Designing a minibinder for a HicB family antitoxin

A tryptophan, set in a helix among acidic and aliphatic side chains, marks the binding site on this target, a type II toxin-antitoxin system HicB family antitoxin from a Poribacteria bacterium.

Target sequence: MPEHKVENTQFQHATILDPVYEEPYIVHLKKEAAGWHGWIPQIPEVECTAKTKKELLNTLATRLREVLQAHEDAWDKQLESDIEAGKLEHLREDTRRAKGEYNRRI

Starting minibinder, 94 residues: MSEYLAELRFIVEMLLSGKSSAAEIFAAGKEFARKHGVNLDEIELLLLKINRILKSDFTREQKRSRIKFAVRKFARNKGVSSAEIDEIVDELYQ

Co-folded model of the target and the binder:
């Protein structure tokens, strides 16, 4: 009789470095019957399975970069929209005084 | 240190120190843009992005990395290396 009812609780950690932000992200890995399952706890939507640990980590790194880029793009779009809408015009009112200070110090 | 880099460092320092008003920082950014031929929207976007990073729930290490990236992107193709930018941010945001 198979004894495979015992769940594989072997649980590993690895680190992926995002090359753009140069930030480490911890990866949780679990060996499964057909391969590997992994995810980034800090960004749980970054998750996948693969046949090998190497393939898993490469795929997670690609997905991580895609998610981080999407967040960056959304952030930039919102800030550009705020500028275009003139929401920051009141912050520009004291330009004359600050201009003089900048020129004297530089 | 080049004049461009020294003046960029000065503006970033104003923002990171927390001792200048938003209006003073933005006015300095406008003068920087005029002097160095940089689009005003680009410098304003940089300043707003750094301020938002500083106010975020990111760790200090994550904030440093994101500030570095923002400044590198802004200073791209201006004769300044990423290493020079990284060194400045590490000095100013320990």

All structures are computed, as is each verdict on whether a mutation strengthens, weakens or maintains binding; nothing is measured. Each variant mutates the best binder so far, called the parent sequence.

What follows from changing glutamate 7 to leucine, phenylalanine 26 to tyrosine and arginine 52 to tyrosine?

Prediction: The calculation disfavors this variant and finds no reliable binding mode. In the parent, these residues of helices 1, 2 and 3 meet target Tyr102, Leu91 and Trp75, respectively. Leucine cannot keep the glutamate's hydrogen bond, but no mutation can be blamed individually.

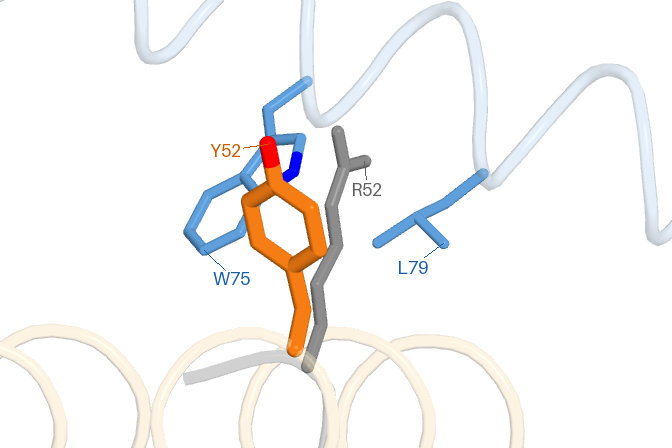
Arginine 52 to tyrosine near target Trp75 and Leu79, with the old side chain gray, the new one orange and target residues blue. Dashes in these pictures mark polar contacts in a single prediction; only those that persist from model to model count as bonds in the text.

How does phenylalanine 69 to alanine, in helix 4, fare?

Prediction: Predicted affinity increases, and the mutation is carried forward. The ring lies against target Val20, Tyr21 and Glu72, whereas alanine touches only Tyr21. Binder Lys49 now rests against target Glu72, suggesting that the ring crowds this spot.

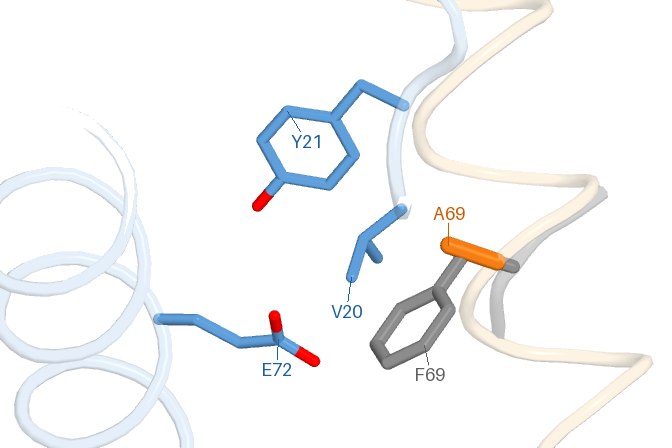
Phenylalanine 69 to alanine, with target Val20, Tyr21 and Glu72.

What about glutamine 62 to alanine, in the same helix?

Prediction: This is predicted to diminish binding. Either residue only grazes target Glu23, so direct contacts explain little. Elsewhere, binder Asp41 loses its salt bridge to target Arg92.

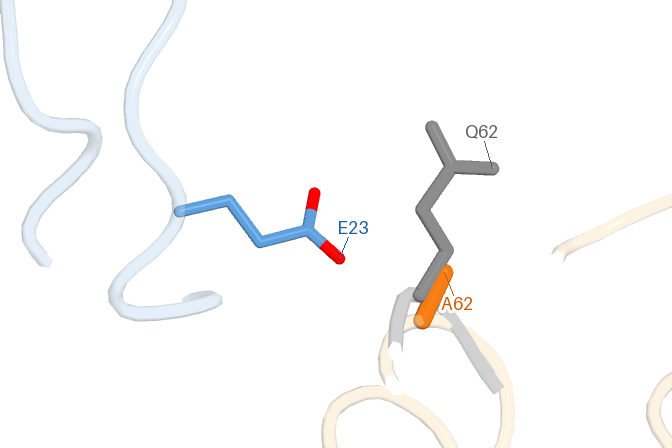
Glutamine 62 to alanine, beside target Glu23.

What happens with phenylalanine 32 to proline, glutamate 44 to threonine and leucine 45 to methionine?

Prediction: Predicted affinity decreases sharply, and the binder shifts. In helix 3, Thr44 gives up a salt bridge to target Arg92, while Met45 keeps target Leu79 but trades Glu80 for Asp76. Proline may also distort helix 2.

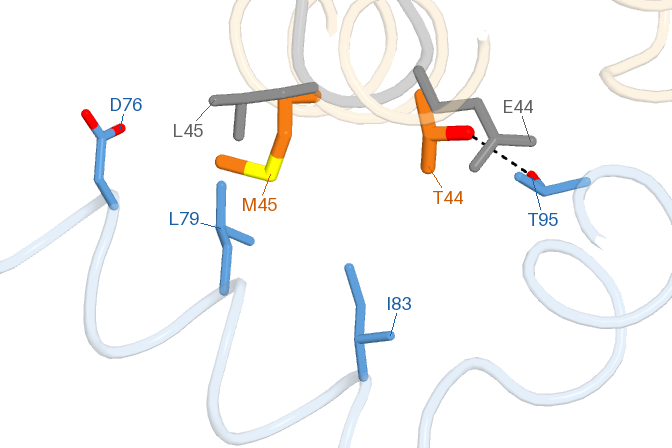
Leucine 45 to methionine and glutamate 44 to threonine, with target Asp76, Leu79, Ile83 and Thr95.

What does serine 65 to histidine do in helix 4?

Prediction: It is disfavored by the calculation. Serine's hydrogen bond to the backbone of target Tyr21 gives way to one with Glu22, and binder Lys49 leaves target Leu79. The larger ring may fit less comfortably.

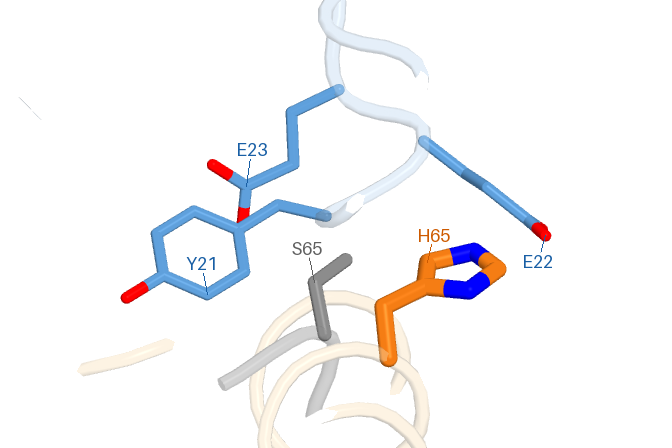
Serine 65 to histidine, with target Tyr21, Glu22 and Glu23.

And next door, arginine 66 to glutamine?

Prediction: Computed affinity decreases greatly, and no credible complex emerges. Arginine lies against target Tyr21 and forms a salt bridge with Glu23. Glutamine, shorter and neutral, probably cannot do both jobs.

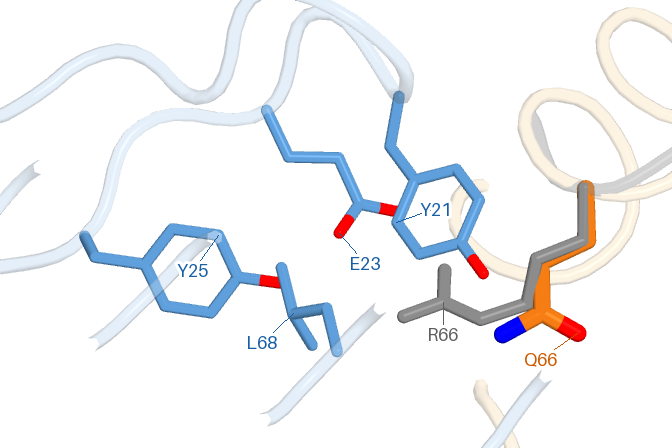
Arginine 66 to glutamine, with target Tyr21, Glu23 and Tyr25.

How do leucine 48 to tyrosine, arginine 66 to leucine and arginine 72 to glutamate fare together?

Prediction: The calculation strongly disfavors them and cannot place the binder reliably. The parent's arginines pair with target Glu23 and Glu22, so a new acid here plausibly meets repulsion. The effect of replacing Leu48, which sits against target Leu79, Ile83 and Leu88, cannot be separated out.

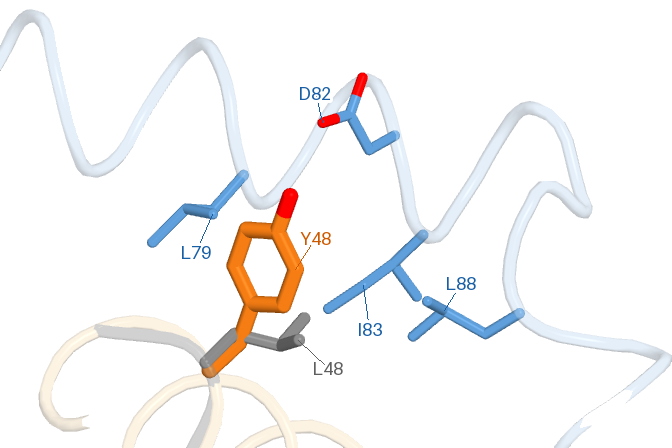
Leucine 48 to tyrosine, with target Leu79, Asp82, Ile83 and Leu88.

What comes of serine 65 to glycine?

Prediction: Predicted affinity is about level, and the parent sequence stays. Glycine only brushes target Val20 and Tyr21, dropping serine's hydrogen bond. A new salt bridge from binder Lys68 to target Glu22 may compensate.

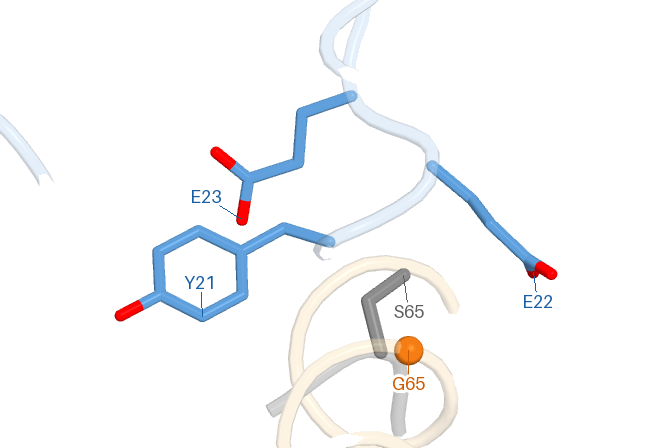
Serine 65 to glycine, with target Tyr21, Glu22 and Glu23.

What about phenylalanine 26 to lysine, glutamate 31 to alanine and aspartate 41 to valine?

Prediction: These are predicted to diminish binding severely, and the binder moves. Lys26 still reaches target Leu88 and Leu91. Removing the acids from helices 2 and 3 costs salt bridges to target Lys99 and Arg92, which may contribute.

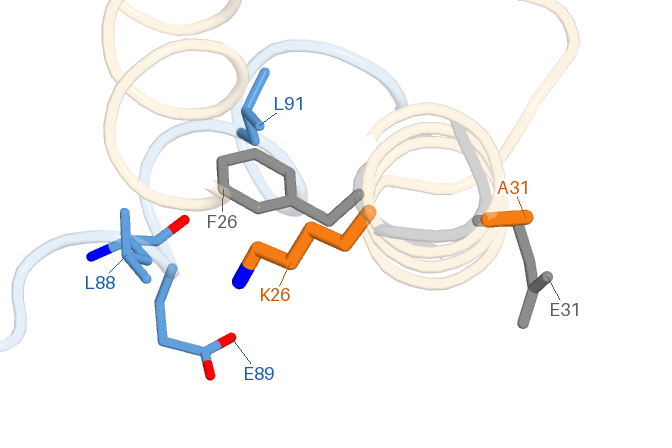
Phenylalanine 26 to lysine and glutamate 31 to alanine, with target Leu88, Glu89 and Leu91.

What results from alanine 28 to valine, leucine 45 to tryptophan and glutamine 62 to asparagine?

Prediction: Modelled affinity decreases steeply, leaving the binder's position uncertain. In the parent, Ala28 meets target Tyr102 and Leu45 meets target Leu79 and Glu80, so added bulk could crowd either spot. Losing Gln62, at the edge of target Glu23, may also matter, as it does with alanine.

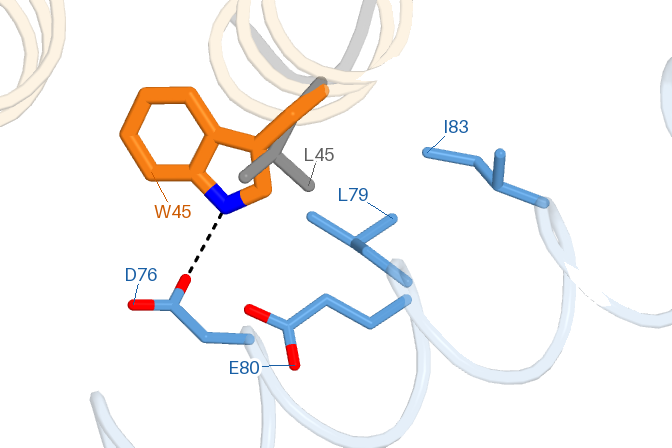
Leucine 45 to tryptophan, with target Asp76, Leu79, Glu80 and Ile83.

How does the binder respond to alanine 22 to glycine, glutamate 44 to proline and arginine 66 to histidine?

Prediction: The variant is heavily disfavored by the calculation, with no dependable complex. Binder Ala22 hardly reaches target Leu91, but the other two mutations remove the partners of target Arg92 and Glu23. Proline could also unsettle helix 3.

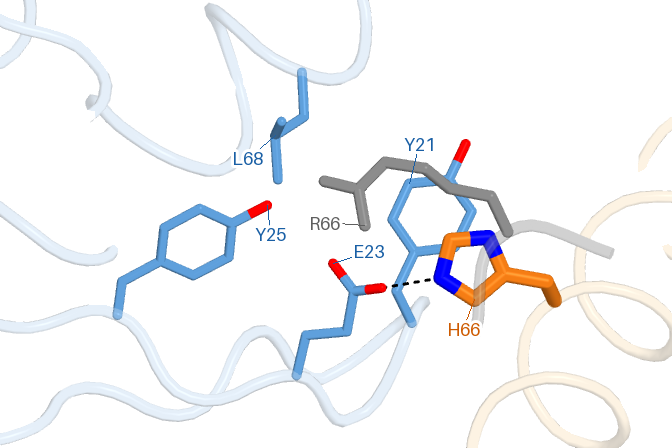
Arginine 66 to histidine, with target Tyr21, Glu23 and Tyr25.

What does leucine 48 to phenylalanine do in helix 3?

Prediction: It is predicted to boost binding and joins the parent sequence. The ring keeps leucine's contacts with target Leu79, Ile83 and Leu88 and extends to Leu91 and Arg92, apparently filling this largely hydrophobic patch better. Binder Arg52 gains a salt bridge to target Asp82, though binder Asp41 loses its own to Arg92.

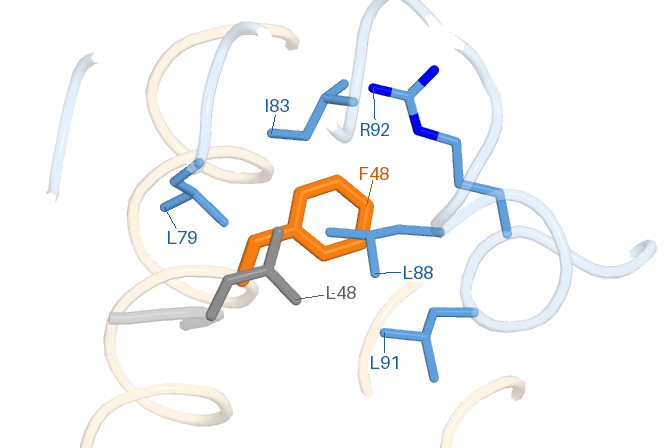
Leucine 48 to phenylalanine, with target Leu79, Ile83, Leu88, Leu91 and Arg92.

What follows from alanine 22 to glycine, lysine 55 to glutamate and tyrosine 93 to phenylalanine?

Prediction: Predicted affinity increases, and all three mutations are kept. The binder shifts, and position 22 in helix 2 exchanges contact with target Leu91 for a hydrogen bond between its backbone and that of target Asp94. Phe93 in helix 5 settles against target Ile106 and Glu55 skims target Arg105, where neither predecessor has a lasting contact. The credit cannot be divided.

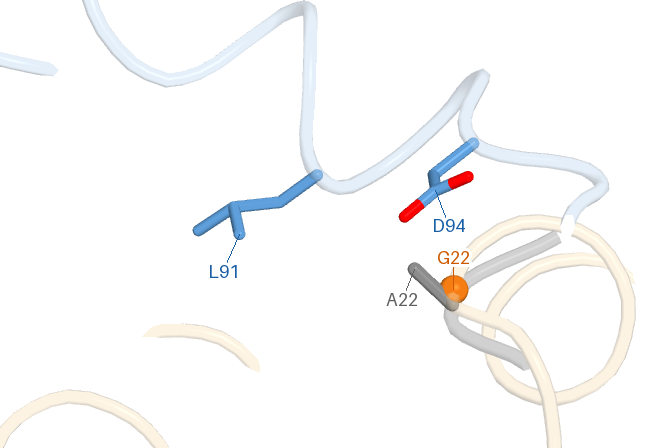
Alanine 22 to glycine, with target Leu91 and Asp94.

What about phenylalanine 26 to aspartate, phenylalanine 48 to isoleucine and arginine 66 to asparagine?

Prediction: Expected affinity decreases greatly, and no convincing arrangement is found. Both parent rings cover target Leu91 and Arg92, which smaller residues probably do less well. Losing binder Arg66 and its link to target Glu23 could be enough alone.

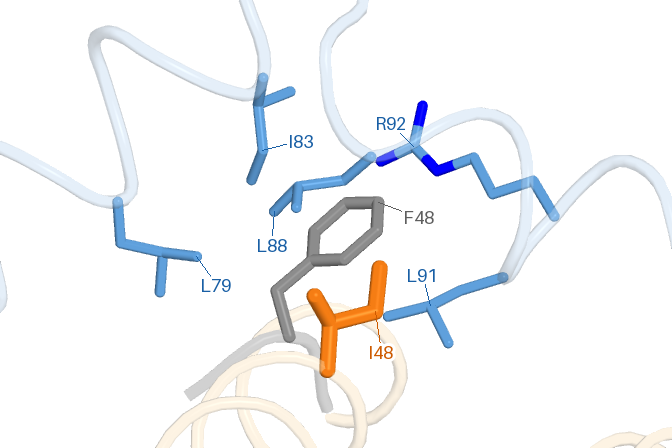
Phenylalanine 48 to isoleucine, with target Leu79, Ile83, Leu88, Leu91 and Arg92.

How do leucine 16 to isoleucine, serine 20 to threonine and leucine 45 to phenylalanine fare?

Prediction: Computed binding holds roughly steady, and the parent sequence remains. Ile16 in helix 1 retains target Ile106, and position 20 stays unengaged. Phe45 spreads from target Leu79 onto Asp76, Glu80 and Ile83, so more contact need not mean a better variant.

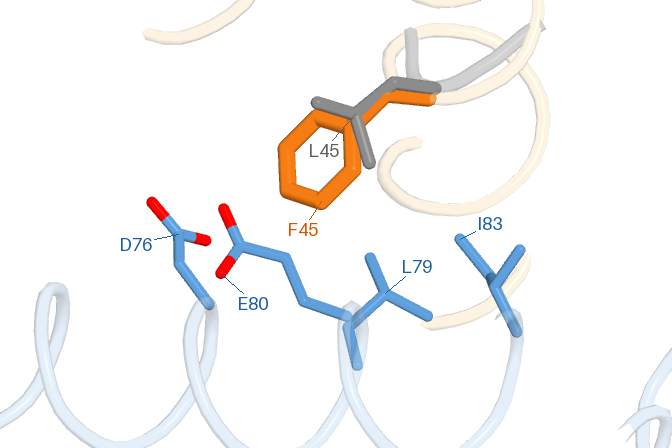
Leucine 45 to phenylalanine, with target Asp76, Leu79, Glu80 and Ile83.

And serine 20 to threonine by itself?

Prediction: The calculation has no clear preference, so serine stays. Neither residue in this loop makes a persistent target contact. Binder Arg60 gains a hydrogen bond to the backbone of target Ile106, without evident benefit.

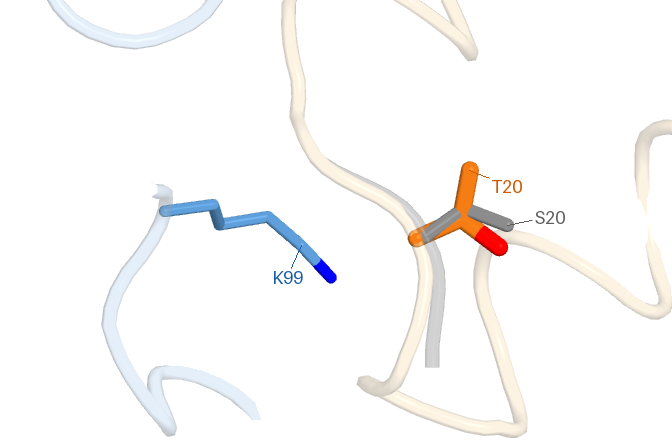
Serine 20 to threonine, with target Lys99.

What comes of serine 21 to tyrosine, leucine 45 to valine and aspartate 86 to histidine?

Prediction: Predicted affinity scarcely changes, and none is adopted. The binder's loop residue 21 keeps target Thr95 and adds Arg97, while His86 in helix 5 replaces a like-charge encounter with target Glu22 by a hydrogen bond. Val45 largely withdraws from target Leu79, perhaps cancelling those gains.

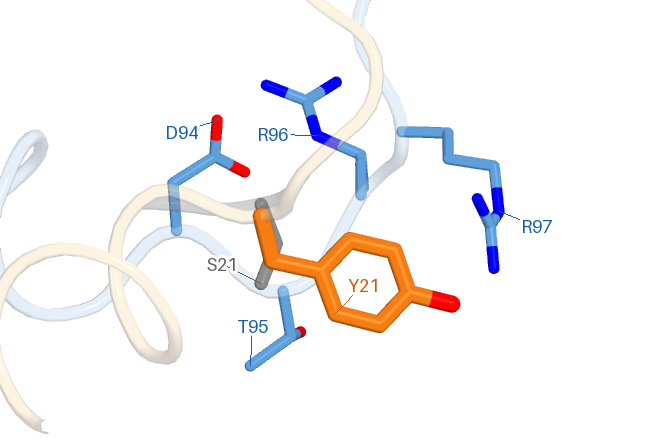
Serine 21 to tyrosine, with target Asp94, Thr95, Arg96 and Arg97.

What happens with glutamate 24 to tyrosine, phenylalanine 26 to arginine and arginine 66 to valine?

Prediction: The set is predicted to diminish binding drastically and yields no trustworthy complex. The parent's Glu24 has little contact with target Arg97 to lose. However, Arg26 would bring positive charge toward target Leu91 and Arg92, and Val66 cannot pair with target Glu23.

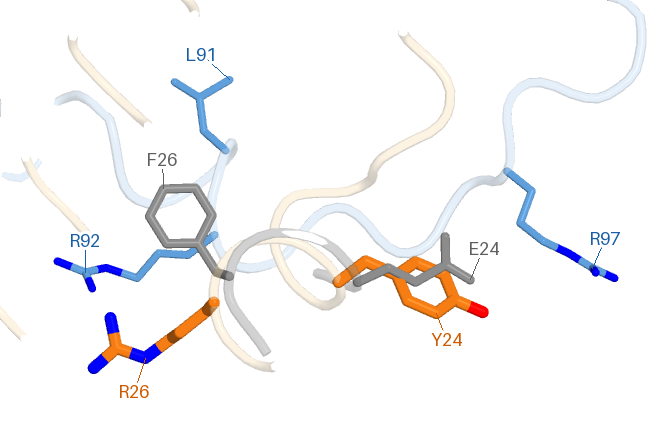
Phenylalanine 26 to arginine and glutamate 24 to tyrosine, with target Leu91, Arg92 and Arg97.

What results from phenylalanine 26 to tryptophan, arginine 72 to phenylalanine and phenylalanine 93 to tyrosine?

Prediction: Predicted affinity decreases. Trp26 still covers target Leu91 and Arg92, so the other mutations seem likelier causes. Phe72 forfeits a salt bridge to target Glu22 and a hydrogen bond to the Val20 backbone, and binder Tyr93 lets go of target Ile106.

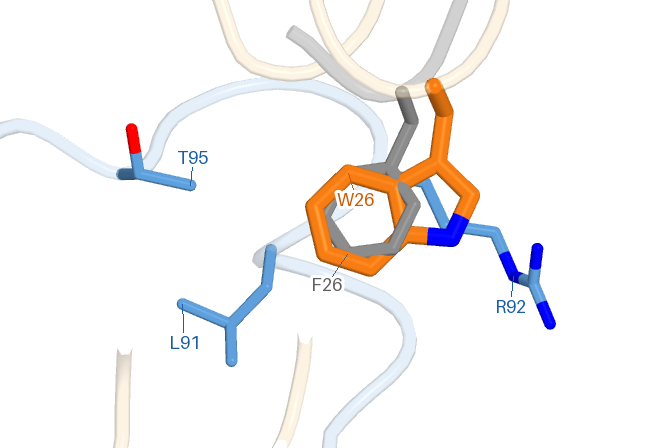
Phenylalanine 26 to tryptophan, with target Leu91, Arg92 and Thr95.

The best design carries phenylalanine 69 to alanine, leucine 48 to phenylalanine, alanine 22 to glycine, lysine 55 to glutamate and tyrosine 93 to phenylalanine. The calculation strongly favors it over the start and models its interface confidently.

Final sequence: MSEYLAELRFIVEMLLSGKSSGAEIFAAGKEFARKHGVNLDEIELLLFKINRILESDFTREQKRSRIKAAVRKFARNKGVSSAEIDEIVDELFQ

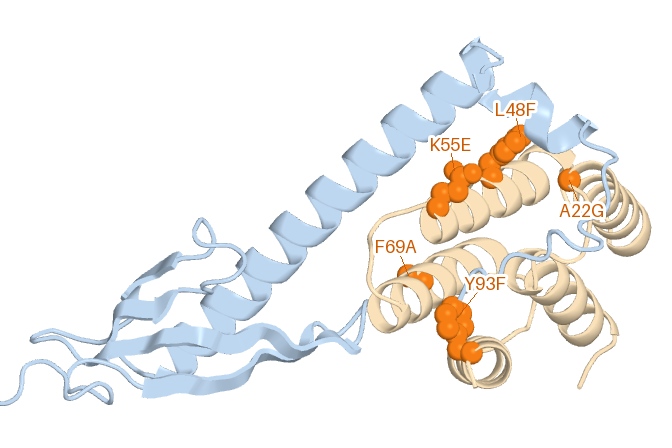
The final complex, with the target pale blue, the binder pale orange and side chains that differ from the start as orange spheres.

The predictions favor a binder that offers positive charge to the target's acids: Arg66 for target Glu23 and, on less direct evidence, Arg72 for target Glu22. Beside target Tyr21 they favor small binder residues, alanine at 69 and serine or glycine at 65. The hydrophobic patch from target Leu79 to Leu91 suits phenylalanine at binder position 48, with Phe26 alongside, while binder Arg52, Ile53 and Phe58 surround target Trp75. Binder Gly22, Glu55 and Phe93 are favored as a group.

Above all, the predictions argue against replacing binder Arg66, since every variant without it lacks a reliable complex. They also disfavor histidine at 65 and alanine at 62 and, judging only from combined mutations, prolines within helices or the loss of acids facing target Arg92.